# Reading a minibinder's interface with a MazG-like protein

The target is a MazG-like family protein from Clostridium: MKKDNLNIMGDIKLIEEMKAQLLCIIGEFYLLLTKGSNVAKDAVLECISSAMIILYLLGEKLGYSYIQIDENTKEKIRIGILDDEEDKYGSSLNKLHSHLKDRV

The starting minibinder is: SWIRNLGEIYLKLAQHIEGVIDSGVPLSKETIEVLMALLEFILSEAERYLAYLENGPDNSDEVKEIIALFKKTRDKAIELLDRLEEIRKAQ

The predicted pose of the binder on its target:
Amino acid sequence: MKKDNLNIMGDIKLIEEMKAQLLCIIGEFYLLLTKGSNVAKDAVLECISSAMIILYLLGEKLGYSYIQIDENTKEKIRIGILDDEEDKYGSSLNKLHSHLKDRV
Amino acid sequence: SWIRNLGEIYLKLAQHIEGVIDSGVPLSKETIEVLMALLEFILSEAERYLAYLENGPDNSDEVKEIIALFKKTRDKAIELLDRLEEIRKAQ
């Protein structure tokens, strides 16, 4: 009973911080990518993985299981493959779809 | 504190945007609009927390430091919005 109210307030604060941190990572992306061929590839990979972690944790705090997130992502990719009329992504959506289907 | 962490995150975001502008690379219209939207959000957040903190009863040194942090964040966001508007006008 007491934990329910504290968890709700704690989750609101944590959600606000995670939302702000996600925006900060987007800003860092924009900055890193200004370097062109001099881009720090390790720093870009850190940004990508950090954003992925925050998105999964944010989803969990908003009531989605990690499985729900993965299944919905695979469905969106499948739809994107069908809707990619200008071949914007080439084979990349198929590669990503296969990668996520092979994950346990 | 939680509020201090949030202020530091917003300041860091503003500093990343400052770095993009300082890089001198050409910015697309879409990029300018995204960066301005982020700064307007930061500005709105900083003004909200400043109103909350400056009207609150707590005058501790910690709260004064947090107020200074949000003032710095607000001032940076205003500066960068002005710079992005000049860039947008030049396009």

All structures here are computed, and each mutation's effect is inferred from how a prediction rates the interface, not from measurement.

## Along the binder's first helix

What happens when H16L and V20L put two leucines on the first helix? Predicted binding is reduced. In the parent sequence, binder His16 lies against target Cys24, Gly27 and Glu28, while binder Val20 meets target Tyr30, Leu31 and Thr34. The mutant cannot be placed reliably on the target, so its contacts are unknown.

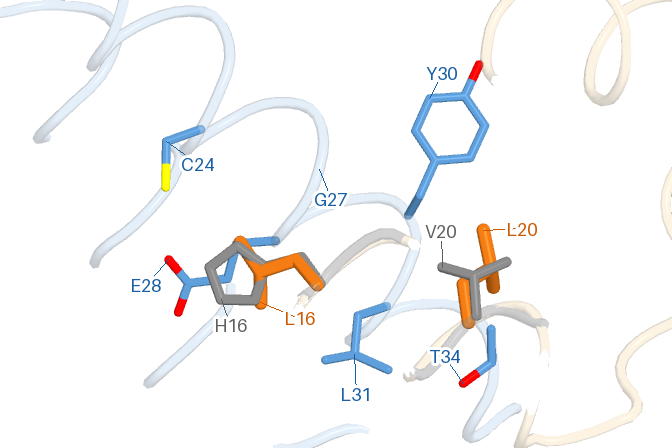
H16L and V20L overlaid on the parent pose near target Cys24, Glu28, Tyr30 and Thr34, with old side chains gray, new ones orange and target residues blue. Each close-up shows one of several predicted models, with close polar atoms joined by dashes; the text goes by what most predictions agree on, which may be fewer bonds.

How about I9P, with L38A on the second helix? Computed binding goes down. Binder Ile9 normally rests on target Ala20, and binder Leu38 grazes target Leu23. No dependable complex emerges. Proline may disturb the helix, though its effect cannot be separated from the alanine's.

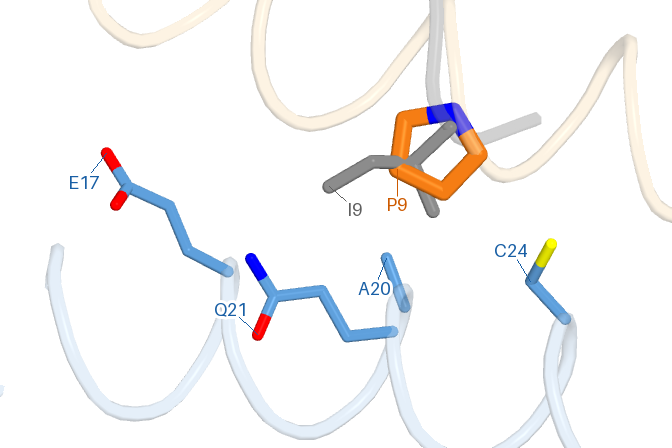
I9P beside target Glu17, Ala20, Gln21 and Cys24.

What if W2F and L6A trim two side chains? This is a poorer predicted binder, with an uncertain position. In the parent sequence, Trp2 leans on target Lys13, and Leu6 brushes target Glu16 and Ala20. Smaller residues may cover too little of that surface.

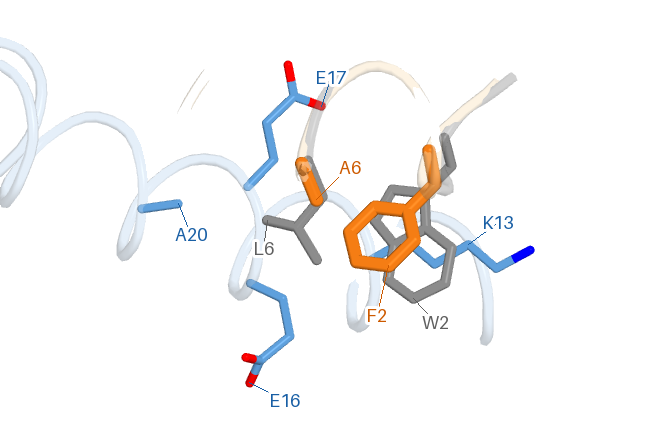
W2F and L6A near target Lys13, Glu16, Glu17 and Ala20.

How does L6A fare with L35V? The pair is predicted to be harmful. Besides shortening binder Leu6, it shortens binder Leu35, which sits against the ring of target Tyr30. Lost nonpolar contact is plausible, but there is no trustworthy structure to confirm it.

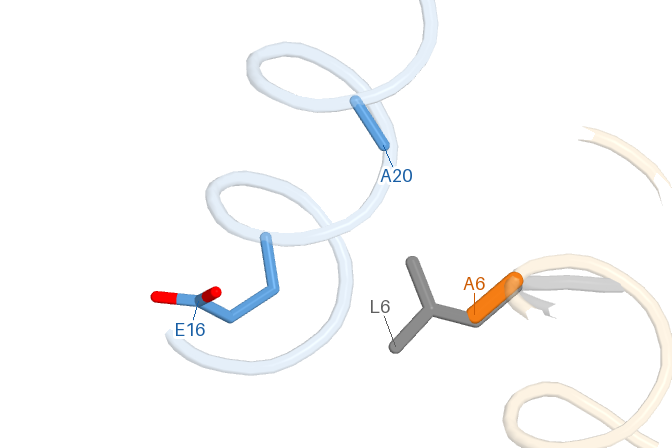
L6A overlaid on the parent pose near target Glu16 and Ala20.

What does W2K do alone? It is inferior by the score, and no clear binding arrangement appears. Tryptophan offers a broad ring to target Lys13, whereas lysine would remove that surface and bring a like charge. Either could explain the result.

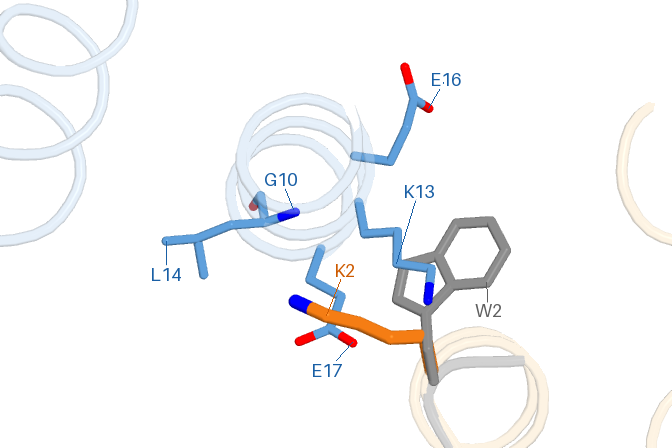
W2K overlaid on the parent pose near target Lys13, Glu16 and Glu17.

Suppose the tryptophan moves along the helix, through W2D and I9W? Predicted binding is reduced. The ring beside target Lys13 is removed and a bulky one replaces the isoleucine facing target Ala20. With the placement unresolved, neither mutation can be singled out.

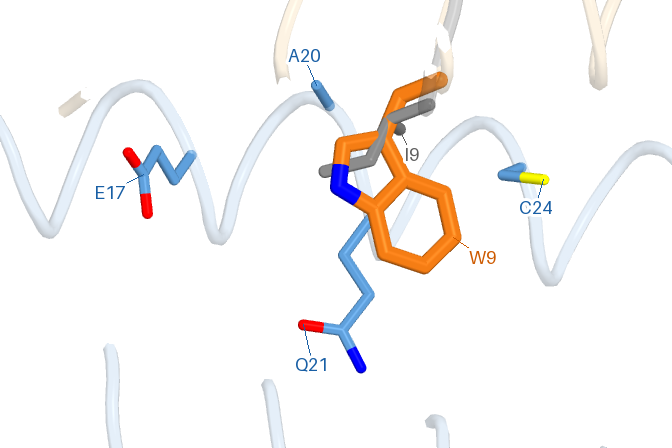
I9W near target Glu17, Ala20, Gln21 and Cys24.

What of two tyrosines, W2Y and G19Y? Computed binding goes down, and the modelled complex is unreliable. Binder position 2 stays aromatic, but Gly19, which only skims target Leu31, acquires a large ring. Crowding there or the loss of tryptophan could be responsible.

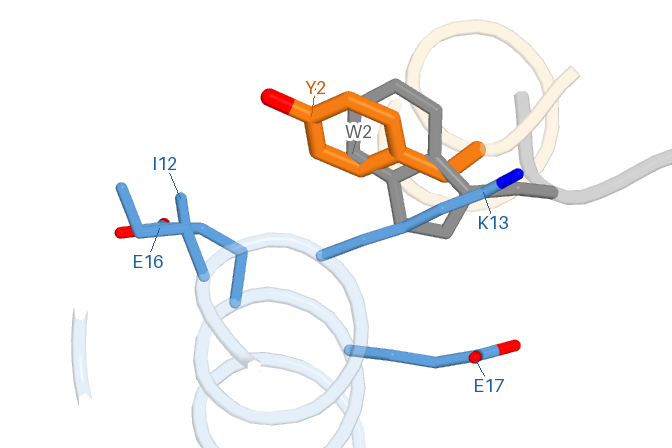
W2Y near target Ile12, Lys13, Glu16 and Glu17.

How does H16V perform by itself? It gives a poorer predicted binder with no settled position. Valine is short, nonpolar and less comfortable in helices, so it probably cannot reproduce histidine's reach across target Cys24, Gly27 and Glu28.

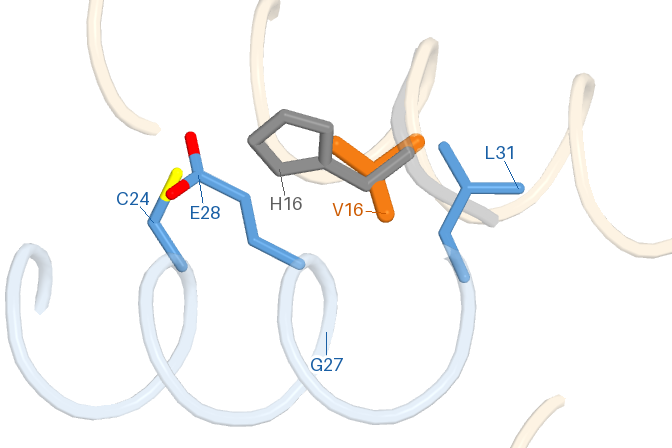
H16V facing target Cys24, Gly27, Glu28 and Leu31.

And a ring at that position, H16F, together with I9D? The mutant is inferior by the score, and its contacts cannot be read. Phenylalanine lacks histidine's polar nitrogens near target Glu28, while aspartate would put a charge against nonpolar target Ala20. Either may be costly.

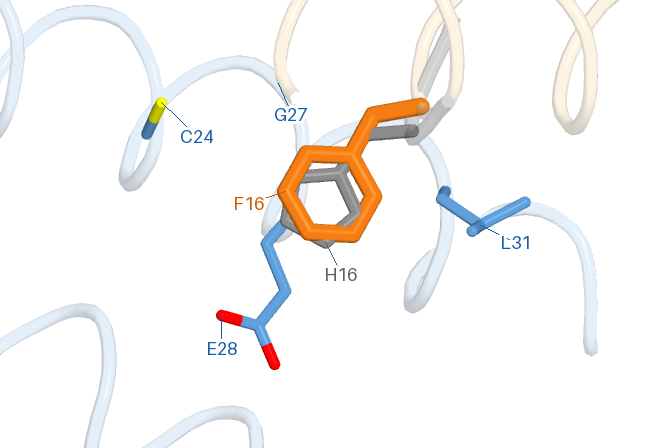
H16F facing target Cys24, Gly27, Glu28 and Leu31.

## Around target Leu23 and beyond

Still working from the starting sequence, what does F41I do on the second helix? Predicted binding is improved, and this mutant becomes the parent sequence. Isoleucine keeps phenylalanine's contact with target Leu23. Elsewhere, binder Leu6 settles against target Glu16, and binder Arg48 forms a salt bridge with that glutamate. The smaller hydrophobic side chain may let the helices seat more closely.

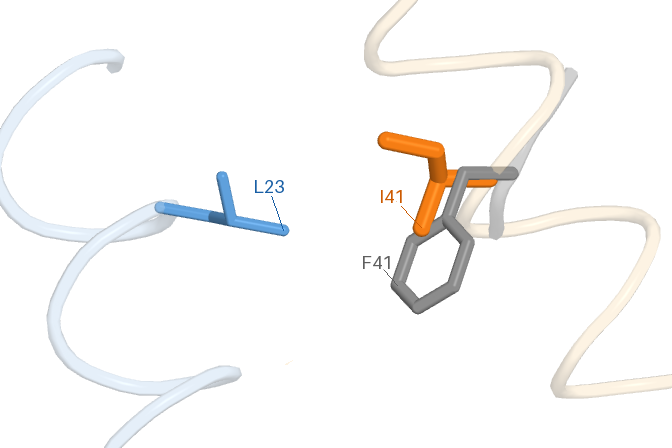
F41I beside target Leu23.

What follows from L13E with E45D? Computed binding goes down. Binder Glu13 retains leucine's contacts with target Leu23 and Cys24 and hydrogen-bonds to the backbone of target Gly27, while binder His16 gains a hydrogen bond to the backbone of target Cys24. However, binder Leu6 loses target Glu16 and Glu17, and binder Asp45 still holds a like charge near Glu16. The new bonds may not repay the cost of burying a carboxylate.

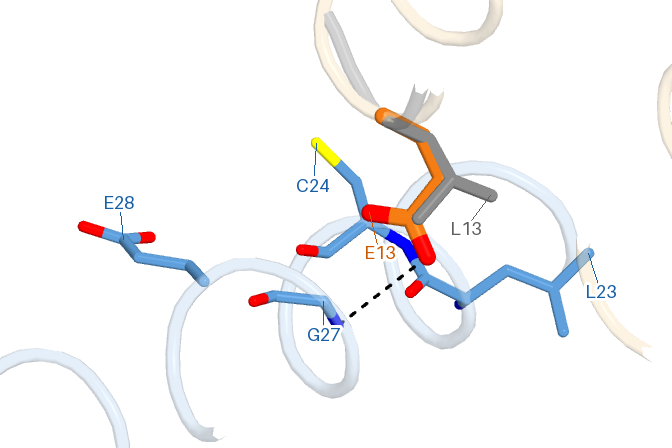
L13E near target Leu23, Cys24, Gly27 and Glu28.

Does a charge reversal on the third helix, K72E, matter? Predicted binding is essentially unchanged, and the mutation is not kept. Neither lysine nor glutamate makes lasting contact with the target, which probably explains the indifference.

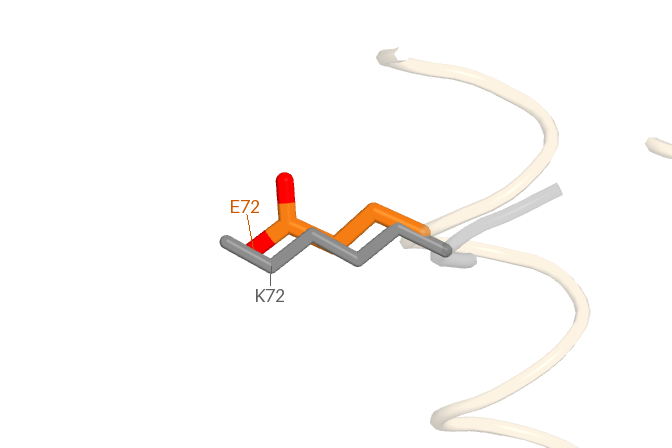
K72E, with no target residue close enough to draw.

What about L13I with H16Y? This is a far poorer predicted binder, with no credible placement. The original residues together span target Leu23, Cys24, Gly27 and Glu28. Branching near the backbone and a longer ring might each fit badly there.

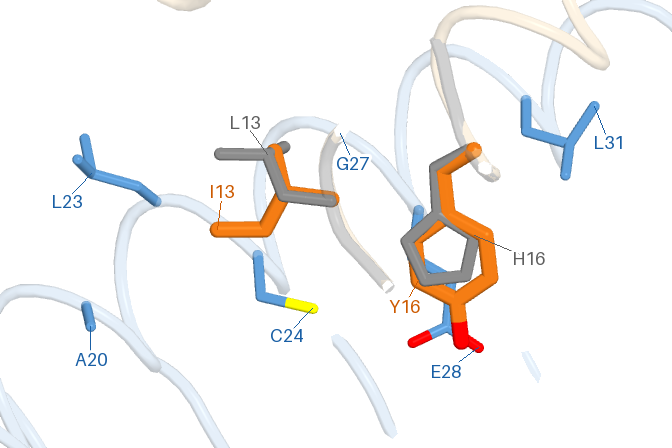
L13I and H16Y overlaid on the parent pose near target Leu23, Cys24, Gly27 and Glu28.

And L13K alone? Computed binding goes down sharply, leaving the complex undefined. Binder Leu13 faces the largely nonpolar target Leu23 and Cys24, so a long, charged side chain seems ill suited, consistent with the glutamate mutant.

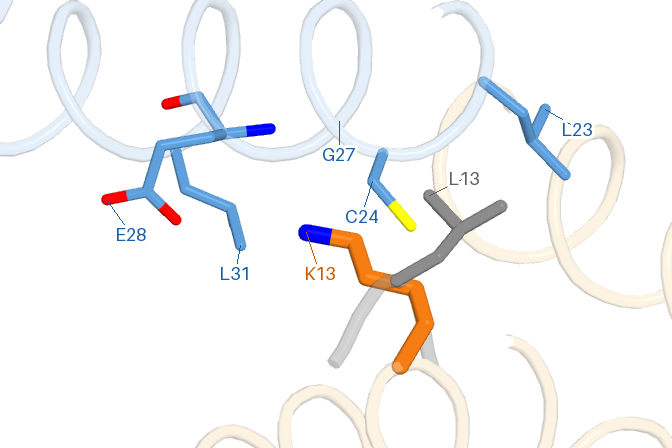
L13K near target Leu23, Cys24, Gly27 and Glu28.

## The target surface from Lys13 to Tyr30

How does the parent sequence respond to W2D and K12W? Predicted binding is greatly reduced. Binder Trp2 and Lys12 ordinarily touch target Lys13 and Cys24, respectively, and their replacements cannot be located with confidence. Losing Trp2 is a reasonable suspect, given W2K, but K12W may contribute.

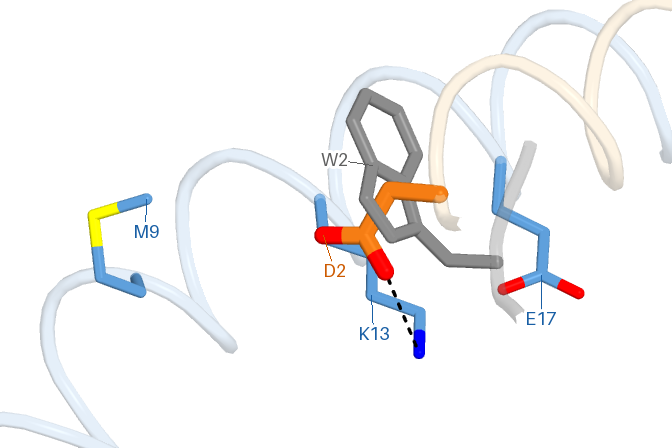
W2D near target Met9, Lys13 and Glu17.

What if one side chain shrinks and another grows, with L6V and I9Y? The mutant is superior by the score, and both mutations are carried forward. Where Ile9 meets only target Ala20, Tyr9 also reaches target Glu17, Gln21 and Cys24, hydrogen-bonding to Gln21. Binder Val6 keeps target Glu17 but gives up Glu16, which binder Trp2 now touches, and binder Asn5 hydrogen-bonds to Glu17. Broader coverage may explain the gain, though neither mutation is tested alone.

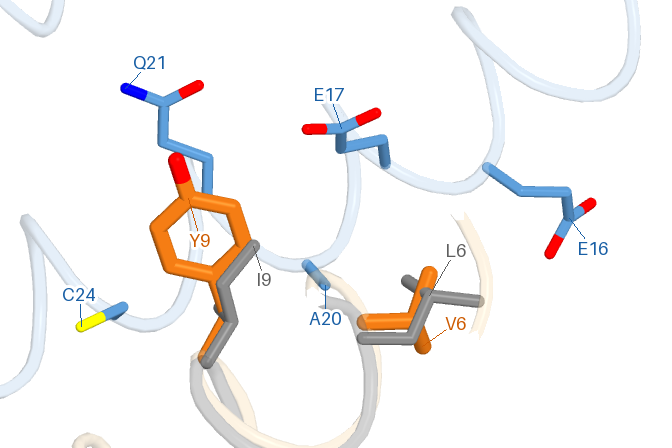
L6V and I9Y near target Glu16, Glu17, Ala20, Gln21 and Cys24.

What comes of L13G with V34T? Computed binding goes up, and both join the parent sequence. Binder Gly13 only grazes target Leu23 and Cys24, but binder Tyr10, Leu38 and Ile42 now close around Leu23. The binder's Thr34 rests on target Tyr30, which valine only brushes in the preceding parent. Binder Tyr9 loses its contact with target Glu17 and its hydrogen bond to Gln21. Removing the leucine may let its neighbours approach, although the threonine could share the credit.

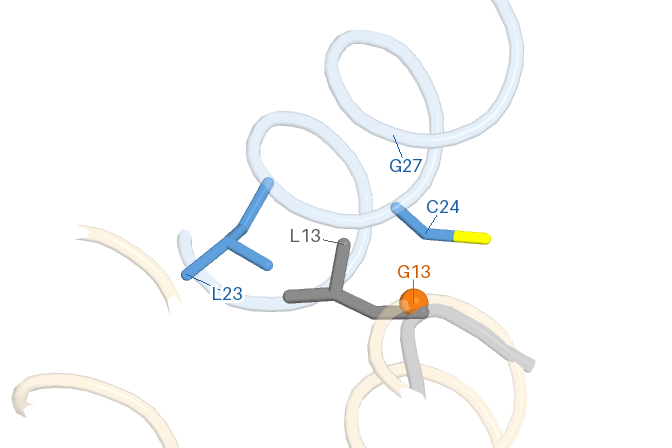
L13G beside target Leu23, Cys24 and Gly27.

## The whole interface

The best design combines L6V, I9Y, L13G, V34T and F41I. It is a far better predicted binder than the start, with a confidently modelled interface.

Its sequence is: SWIRNVGEYYLKGAQHIEGVIDSGVPLSKETIETLMALLEIILSEAERYLAYLENGPDNSDEVKEIIALFKKTRDKAIELLDRLEEIRKAQ

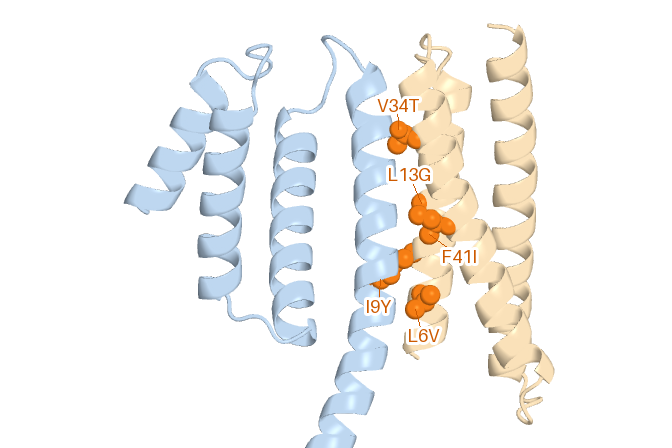
The final complex, with the target pale blue, the binder pale orange and side chains that differ from the start as orange spheres.

What, then, does this target want? The predictions favor a hydrophobic cluster around target Leu23, made of binder Tyr10, Leu38, Ile41 and Ile42, with isoleucine preferred to phenylalanine at 41. On the binder's first helix, they favor tryptophan at 2 against target Lys13, valine at 6 paired with tyrosine at 9 across target Glu16 to Cys24, and histidine at 16 over target Gly27 and Glu28. Glycine at binder position 13 is favored in combination with threonine at 34.

In the model, binder Val20, Thr31, Thr34 and Leu35 surround target Tyr30, while binder Arg48 and Tyr49 offer target Glu16 a salt bridge and a hydrogen bond. The clearest things to avoid are lysine at binder positions 2 or 13 and valine at 16. Glutamate at 13 and proline, aspartate or tryptophan at 9 also look unfavorable in the predictions, though only paired mutations support that warning.